The target was thymidylate synthase from Amylibacter, or possibly one domain of it. The site was a stretch of strands and loops with helices alongside.

Target sequence: MTIENKRFFRNQDILATTMDGEVVMMSVDDGTYFSLSSGVGALVWELLETPKSIGELVAAIQQDFEVTTKECESDVRDLLKSLQKQKLVEQEA

Starting binder, an 86-residue minibinder: SLSKLEKFRLKLEKTQKELLKEIGFSESDVVVEEENINGDDEGIFQATFDPSKFLKEDGDDEELKKKIKEAIQTLVNVFLSFAANQ

Structure prediction before any mutation:
């Protein structure tokens, strides 16, 4: 079992709604707001309504976007890293 | 014309600046950041309000902490009201 099978999930202290196909979010702890513009970021946020592994995210994204598995995995990892840095998502222990 | 998202961002930024001004902070104490992800020119993140930076070195000012918490709650309520109307 590699770390890639561990699932990511939304931080429950983040309010979110979808607006014009984009996701807007706000931390209830400090009032910071965030947005994810355009399709892959918004789709990842939607998919994380339930915990998902990177493999599950890649498979779901490839249903809607023409992208190689390697490119998609790299993009998903970079996105998740940014979301974790901002405490918008967390990874299972 | 501006999208719904851009109008919402501007409303939140204006509200944030007004609340900080009422507490005694200036607009220059507001931080706005964008991060390009995957080489894309579109912003993925925008962080606009982090009041904890204003408390880090001034010690414990309980009245200021209370005002900041109230400002945060006001911003949260604006967000929730806007989200409910979408």
């Amino acid at each position: 079992m590699t770390i890639e099978n561990k699932r990511f999930f939304r931080n429950q202290d983040i309010l979110a709604t979808t607006m014009d196909g984009e996701v807007v979010m706000m931390s209830v702890d400090d009032g910071t707001y965030f947005s994810l513009s355009s399709g892959v970021g918004a789709l990842v946020w939607e998919l994380l309504e339930t915990p998902k592994s990177i493999g599950e995210l890649v498979a779901a994204i490839q249903q809607d976007f023409e992208v190689t598995t390697k490119e998609c995995e790299s993009d998903v990892r970079d996105l998740l890293k940014s979301l974790q840095k901002q405490k918008l998502v967390e990874q299972e222990a | 014309s501006l999208s719904k998202l851009e109008k919402f961002r501007l409303k939140l930024e204006k509200t944030q600046k007004e609340l900080l001004k009422e507490i005694g902070f200036s607009e220059s104490d507001v931080v706005v950041e964008e991060e390009n992800i995957n080489g894309d020119d579109e912003g993925i993140f925008q962080a606009t309000f982090d009041p904890s930076k204003f408390l880090k070195e001034d010690g414990d000012d309980e009245e200021l902490k209370k005002k900041i918490k109230e400002a945060i709650q006001t911003l949260v309520n604006v967000f929730l009201s806007f989200a409910a109307n979408q």

The binder met the site with two helices, a short strand and nearby loops. All structures and outcomes here were computed, and none was measured in an assay. Each round mutated the parent sequence, the best binder up to that point.

## Round 1: R9V/E42T

Binder R9 lay against target Y33, and binder E42 grazed target S37 and S38. The R9V/E42T variant's predicted affinity decreased sharply, and it could not be placed reliably on the target. Valine may have been too short to reach the tyrosine, though either mutation could have been responsible.

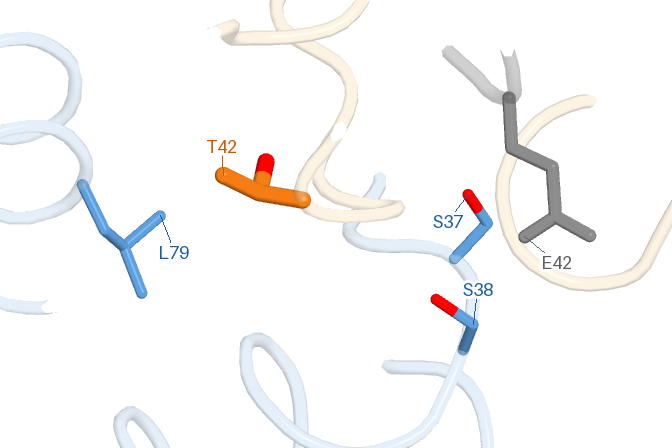
E42T overlaid on the parent's pose near target S37, S38 and L79, with the old side chain gray, the new one orange and target residues blue. Here and below, any dashes link polar atoms that lie close in one sampled model; a bond that most other predictions lack is treated as absent in the text.

## Round 2: L12E/L80V

Binder L12 rested on target M26 and Y33, and binder L80 on target L15. Seemingly, the variant's modelled affinity was far lower than the parent's. No dependable binding mode emerged, plausibly because glutamate brought charge into a greasy contact while valine shortened another.

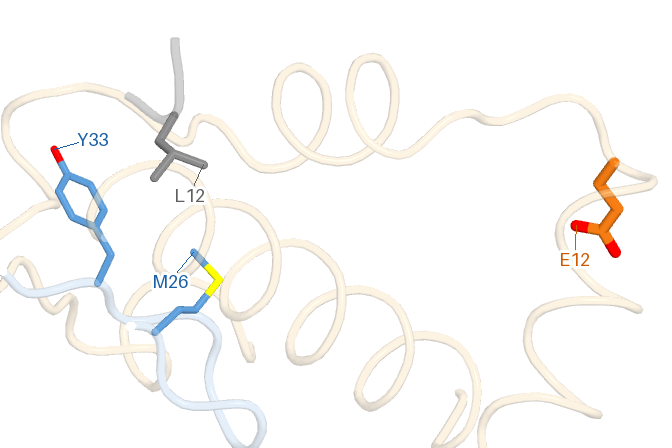
L12E overlaid on the parent's pose, with target M26 and Y33.

## Round 3: K4R/F8M

The backbone of binder K4 hydrogen-bonded to target D20, and binder F8 covered target M19 and V24. K4R/F8M had little effect on predicted binding. R4 only brushed target M19 and D20, while M8 kept the phenylalanine's partners and added target Y33. Elsewhere, binder N38 left target D75. Flexible, nonpolar methionine appeared an adequate substitute for the ring.

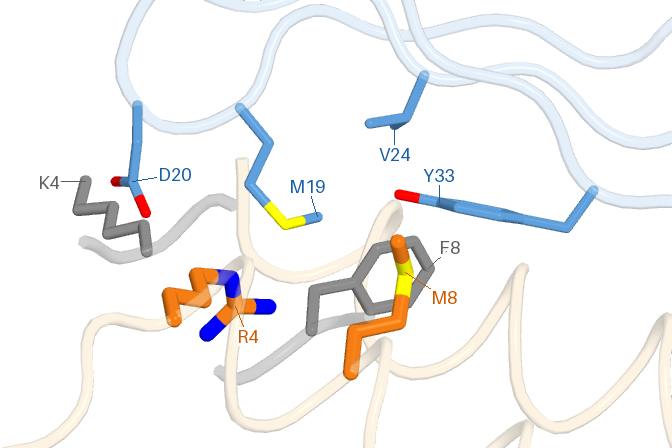
F8M and K4R, with target M19, D20, V24 and Y33.

## Round 4: F49M/I72V

Binder F49 skimmed target D30 and T32, and binder I72 leaned on target D29 and D30. The computed outcome, relative to the parent, was a wash. M49 made no lasting contact and V72 kept only D30, while binder Q16 and A47 picked up target Y33. These small losses and gains may have cancelled.

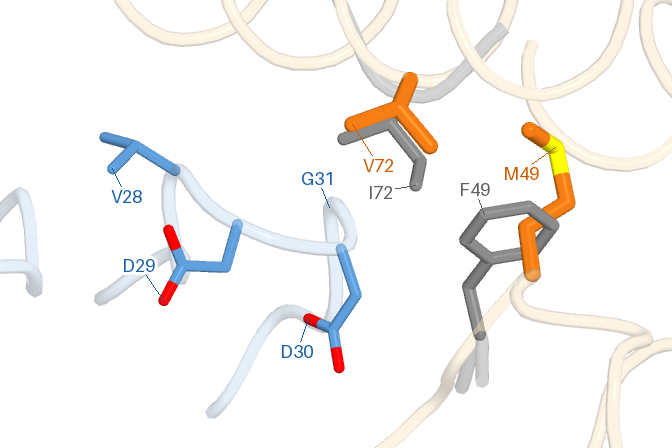
I72V and F49M, with target V28, D29, D30 and G31.

## Round 5: F82P/Q86L

Binder F82 and Q86 both touched target M19. The binder bearing F82P/Q86L was predicted to engage the target far less tightly than the parent, and its position was uncertain. Proline probably disrupted the second helix as well as removing an aromatic contact.

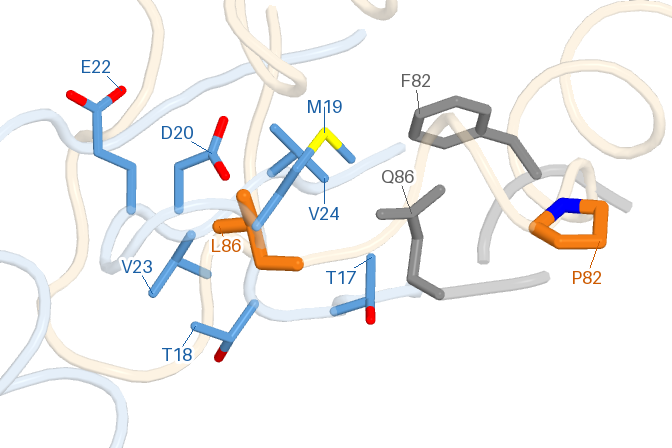
Q86L and F82P overlaid on the parent's pose, with target T17 to D20 and E22 to V24.

## Round 6: F8M/F82Q

Binder F8 and F82 shared target M19, with F8 also on target V24. The predicted verdict was a heavy loss, with no credible complex. Since F8M had been tolerated in round 3, suspicion fell on F82Q, whose polar amide would poorly replace a ring against methionine.

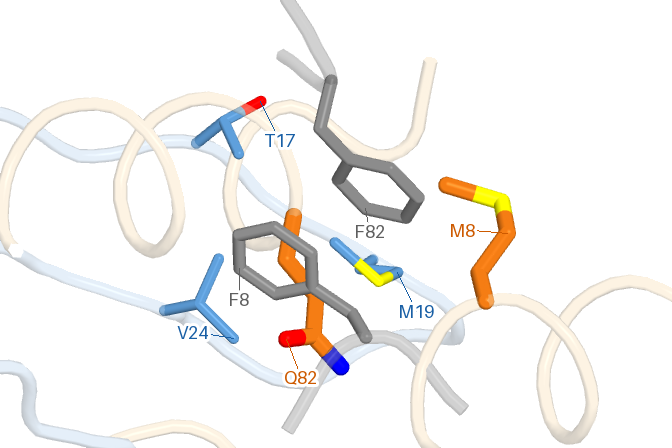
F8M and F82Q overlaid on the parent's pose, with target T17, M19 and V24.

## Round 7: R9M/I37W

Binder R9 contacted target Y33, and binder I37 sat against target D78, L79 and S82. The variant's computed affinity dropped steeply, and its placement was unreliable. Tryptophan may have crowded the target helix, but this was also another failure of a variant lacking R9.

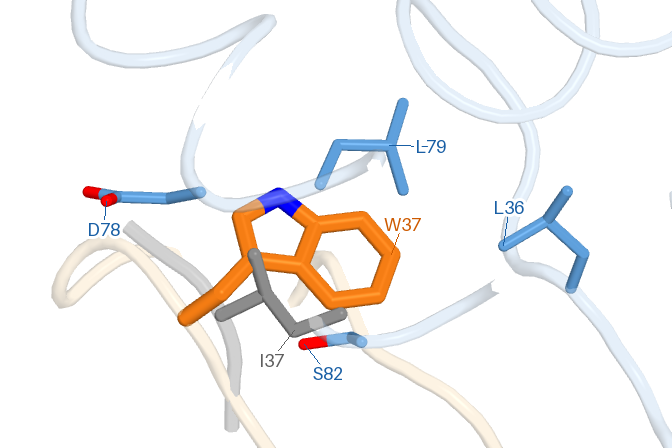
I37W, with target L36, D78, L79 and S82.

## Round 8: N38D/V76K

Binder N38 touched target D75, and binder V76 touched target V28. Predicted affinity appeared much lower than the parent's, with no trustworthy structure. Aspartate could have repelled D75, and lysine could have spoiled the nonpolar contact with V28.

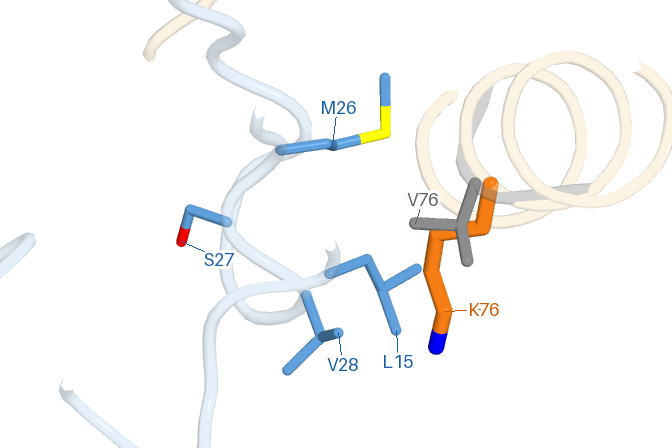
V76K, with target L15, M26, S27 and V28.

## Round 9: K4N/F79E

Binder K4 made its backbone bond to target D20, while binder F79 nestled among target L15, A16, V24, M25 and M26. K4N/F79E greatly weakened predicted binding and left the arrangement unresolved. Burying a carboxylate in that hydrophobic pocket was the likelier cause, since asparagine could still supply a backbone bond.

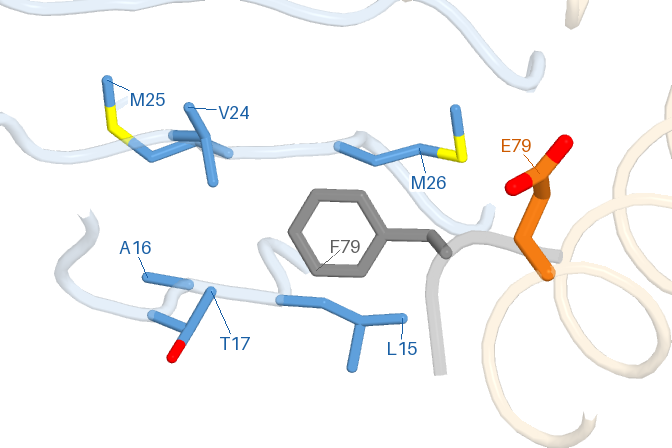
F79E overlaid on the parent's pose, with target L15, A16, T17, V24, M25 and M26.

## Round 10: L12Y/E13Y

Binder L12 lay on target M26 and Y33, whereas binder E13 had no regular partner on the target. The modelled outcome was a large loss against the parent, without a convincing complex. Together with round 2, this hinted that position 12 suited a medium aliphatic side chain, though neither round changed it alone.

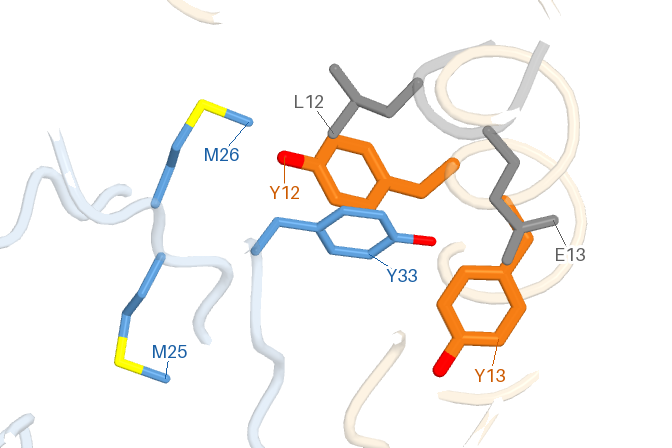
L12Y and E13Y overlaid on the parent's pose, with target M25, M26 and Y33.

## Round 11: F8W/F49Q

Binder F8 covered target M19 and V24, and binder F49 lightly met target D30 and T32. This binder was expected to hold the target much less tightly than the parent, and no reliable fit was found. Losing the ring at 49 had been tolerated in round 4, so an oversized tryptophan was a reasonable suspect, although glutamine's polarity could also have mattered.

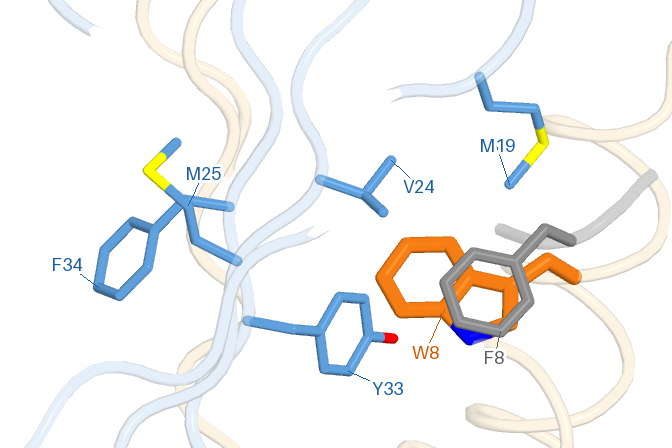
F8W, with target M19, V24, M25, Y33 and F34.

## Round 12: Q46K/A47G

Binder Q46 grazed target Y33 and F34, and binder A47 grazed target T32 and Y33. The computed verdict was a large gain, and the variant became the parent sequence.

K46 settled against target F34, and G47 formed a backbone-to-backbone hydrogen bond with target Y33. Glycine's freedom may have let the strand pairing extend, while lysine's long aliphatic stem suited the ring, but their contributions were not separated. Binder R9 traded target Y33 for a salt bridge with target E22, and binder F79 added target T17. Binder E35 lost its hydrogen bond to target S82, and binder N38 left target D75.

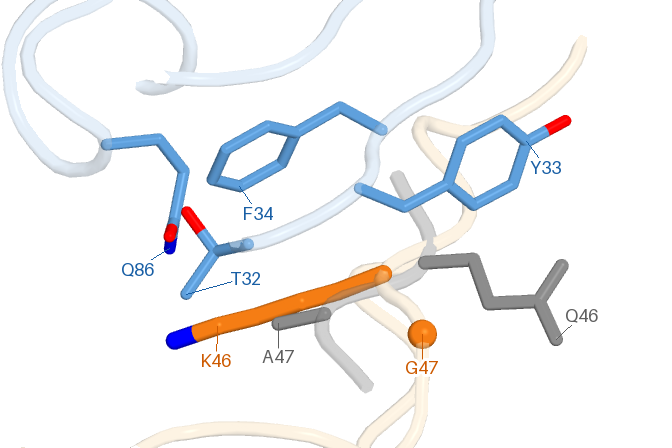
Q46K and A47G, with target T32, Y33, F34 and Q86.

## Round 13: E35R/L75I

In the new parent, binder E35 hydrogen-bonded to target Q86, and binder L75 rested on target M26. The variant's predicted affinity decreased. I75 kept M26, but R35 found no stable partner. Binder S3 and L5 lost target D20 and binder F8 lost target M19, despite new contacts with target V24, V28 and Y33. The missing hydrogen bonds or a shifted first helix may have accounted for the decline.

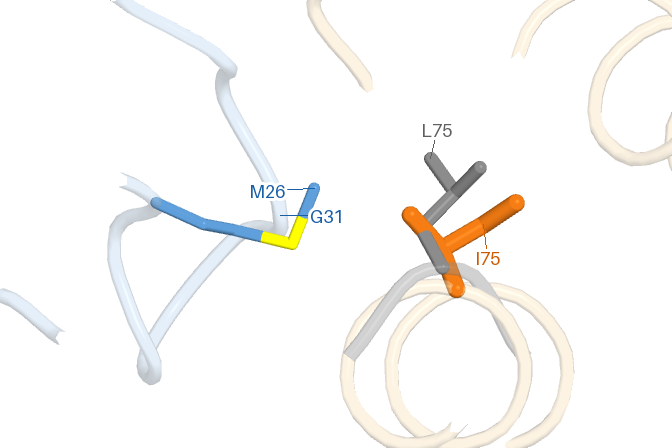
L75I, with target M26 and G31.

## Round 14: F8S/E42S

Binder F8 now spanned target M19, V24 and Y33, and binder E42 lay against target S37. Modelled affinity seemed far below the parent's, and the docking was uncertain. Serine probably left the hydrophobic patch uncovered, although E42 had also been replaced in the unsuccessful round 1.

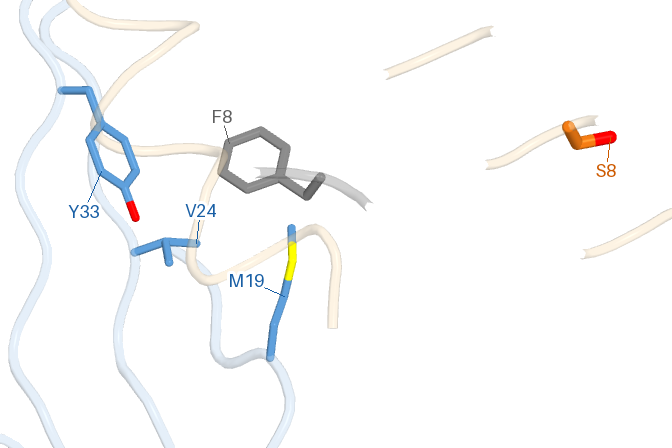
F8S overlaid on the parent's pose, with target M19, V24 and Y33.

## Round 15: F79Y/F82M

Binder F79 filled the pocket of target L15, A16, T17 and V24 to M26, and binder F82 touched target M19. F79Y/F82M severely weakened predicted binding, leaving no dependable structure. Although both mutations were conservative, the pocket may have had no room for a hydroxyl, or position 82 may have needed its ring.

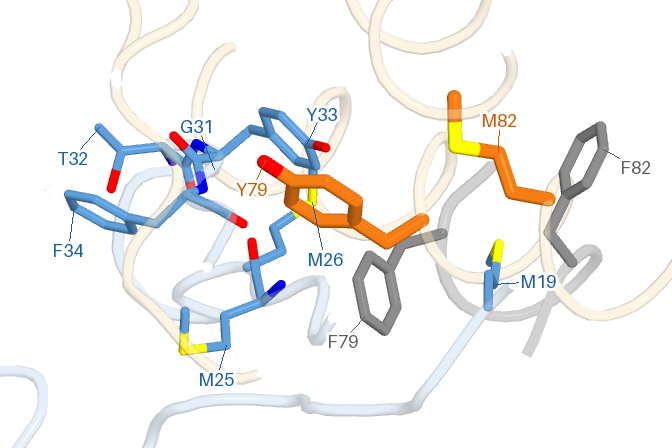
F79Y and F82M overlaid on the parent's pose, with target M19, M25, M26 and G31 to F34.

## Round 16: I44L/T48I

Binder I44 sat among target F34, L36, S82 and L83, while binder T48 made no consistent target contact. The predicted outcome against the parent was a gain, and both mutations were carried forward. L44 kept those partners and reached target L88, I48 stayed off the interface, and binder F79 lost target T17. Leucine's shape probably fitted this hydrophobic hollow better, though an indirect effect of T48I remained possible.

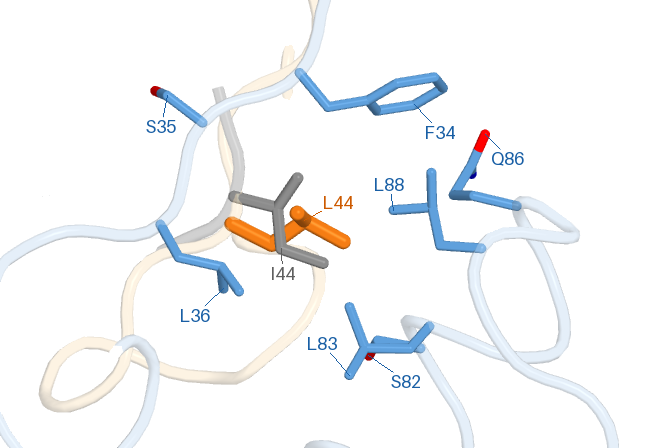
I44L, with target F34, S35, L36, S82, L83, Q86 and L88.

## Round 17: I37S/F49Y

Binder I37 leaned on target S82, and binder F49 brushed target D30, G31 and T32. The variant was predicted to engage the target less tightly than the parent. S37 of the binder lost touch with the target, while Y49 rested on target G31. Binder S3 and L5 let go of target D20, and these losses apparently outweighed new contacts with target T17, M26 and V28.

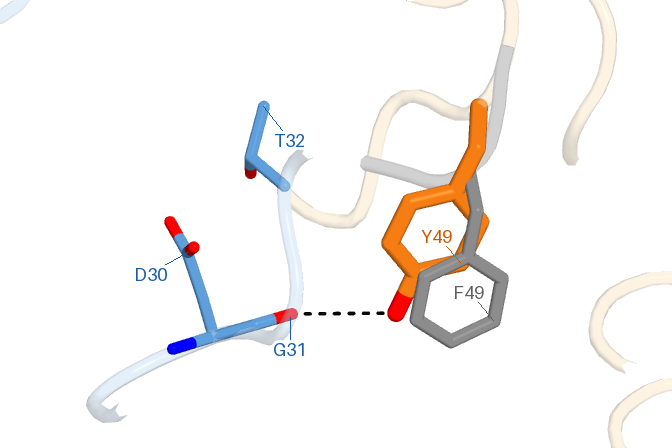
F49Y, with target D30, G31 and T32.

## What the target wants

The best design came from round 16 and carried I44L/Q46K/A47G/T48I. Its modelled interface was confident, and it was predicted to bind far better than the starting binder.

Final sequence: SLSKLEKFRLKLEKTQKELLKEIGFSESDVVVEEENINGDDEGLFKGIFDPSKFLKEDGDDEELKKKIKEAIQTLVNVFLSFAANQ

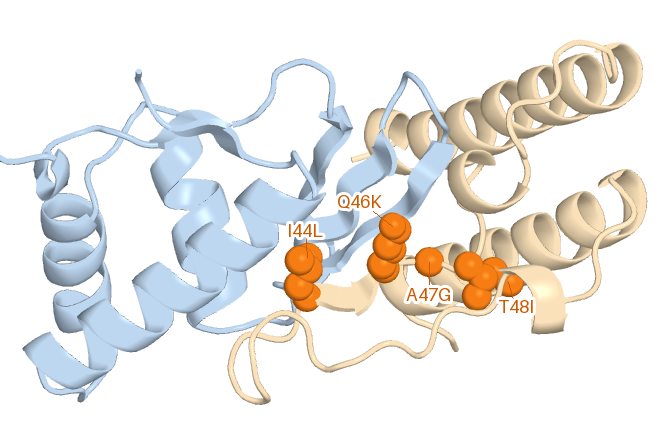
The final complex, with the target pale blue, the binder pale orange and side chains that differ from the start as orange spheres.

The predictions favored a binder strand paired backbone to backbone with the target, binder G43, F45 and G47 meeting target S37, S35 and Y33. Alongside it, they favored leucine at binder 44, in the hollow around target F34, L36, L83 and L88, and a long side chain such as lysine at 46, over target F34.

On the helices, they favored phenylalanine at binder 79, between target L15, V24 and M26, and phenylalanine or methionine at binder 8, over target M19, V24 and Y33. Aliphatic residues at binder 12, 75 and 80 covered target Y33, M26 and L15. At the edges, binder S3 and L5 hydrogen-bonded to target D20, and binder I37 met target S82.

The predictions argued against charged or polar residues on these hydrophobic patches, extra bulk at binder 8, 12 or 37, and proline in the second helix. Every variant replacing binder R9, E42 or F82 also fared much worse, even though R9 and F82 made no clear target contact in the final model. Because mutations always came in pairs, these preferences for single positions remain inferences.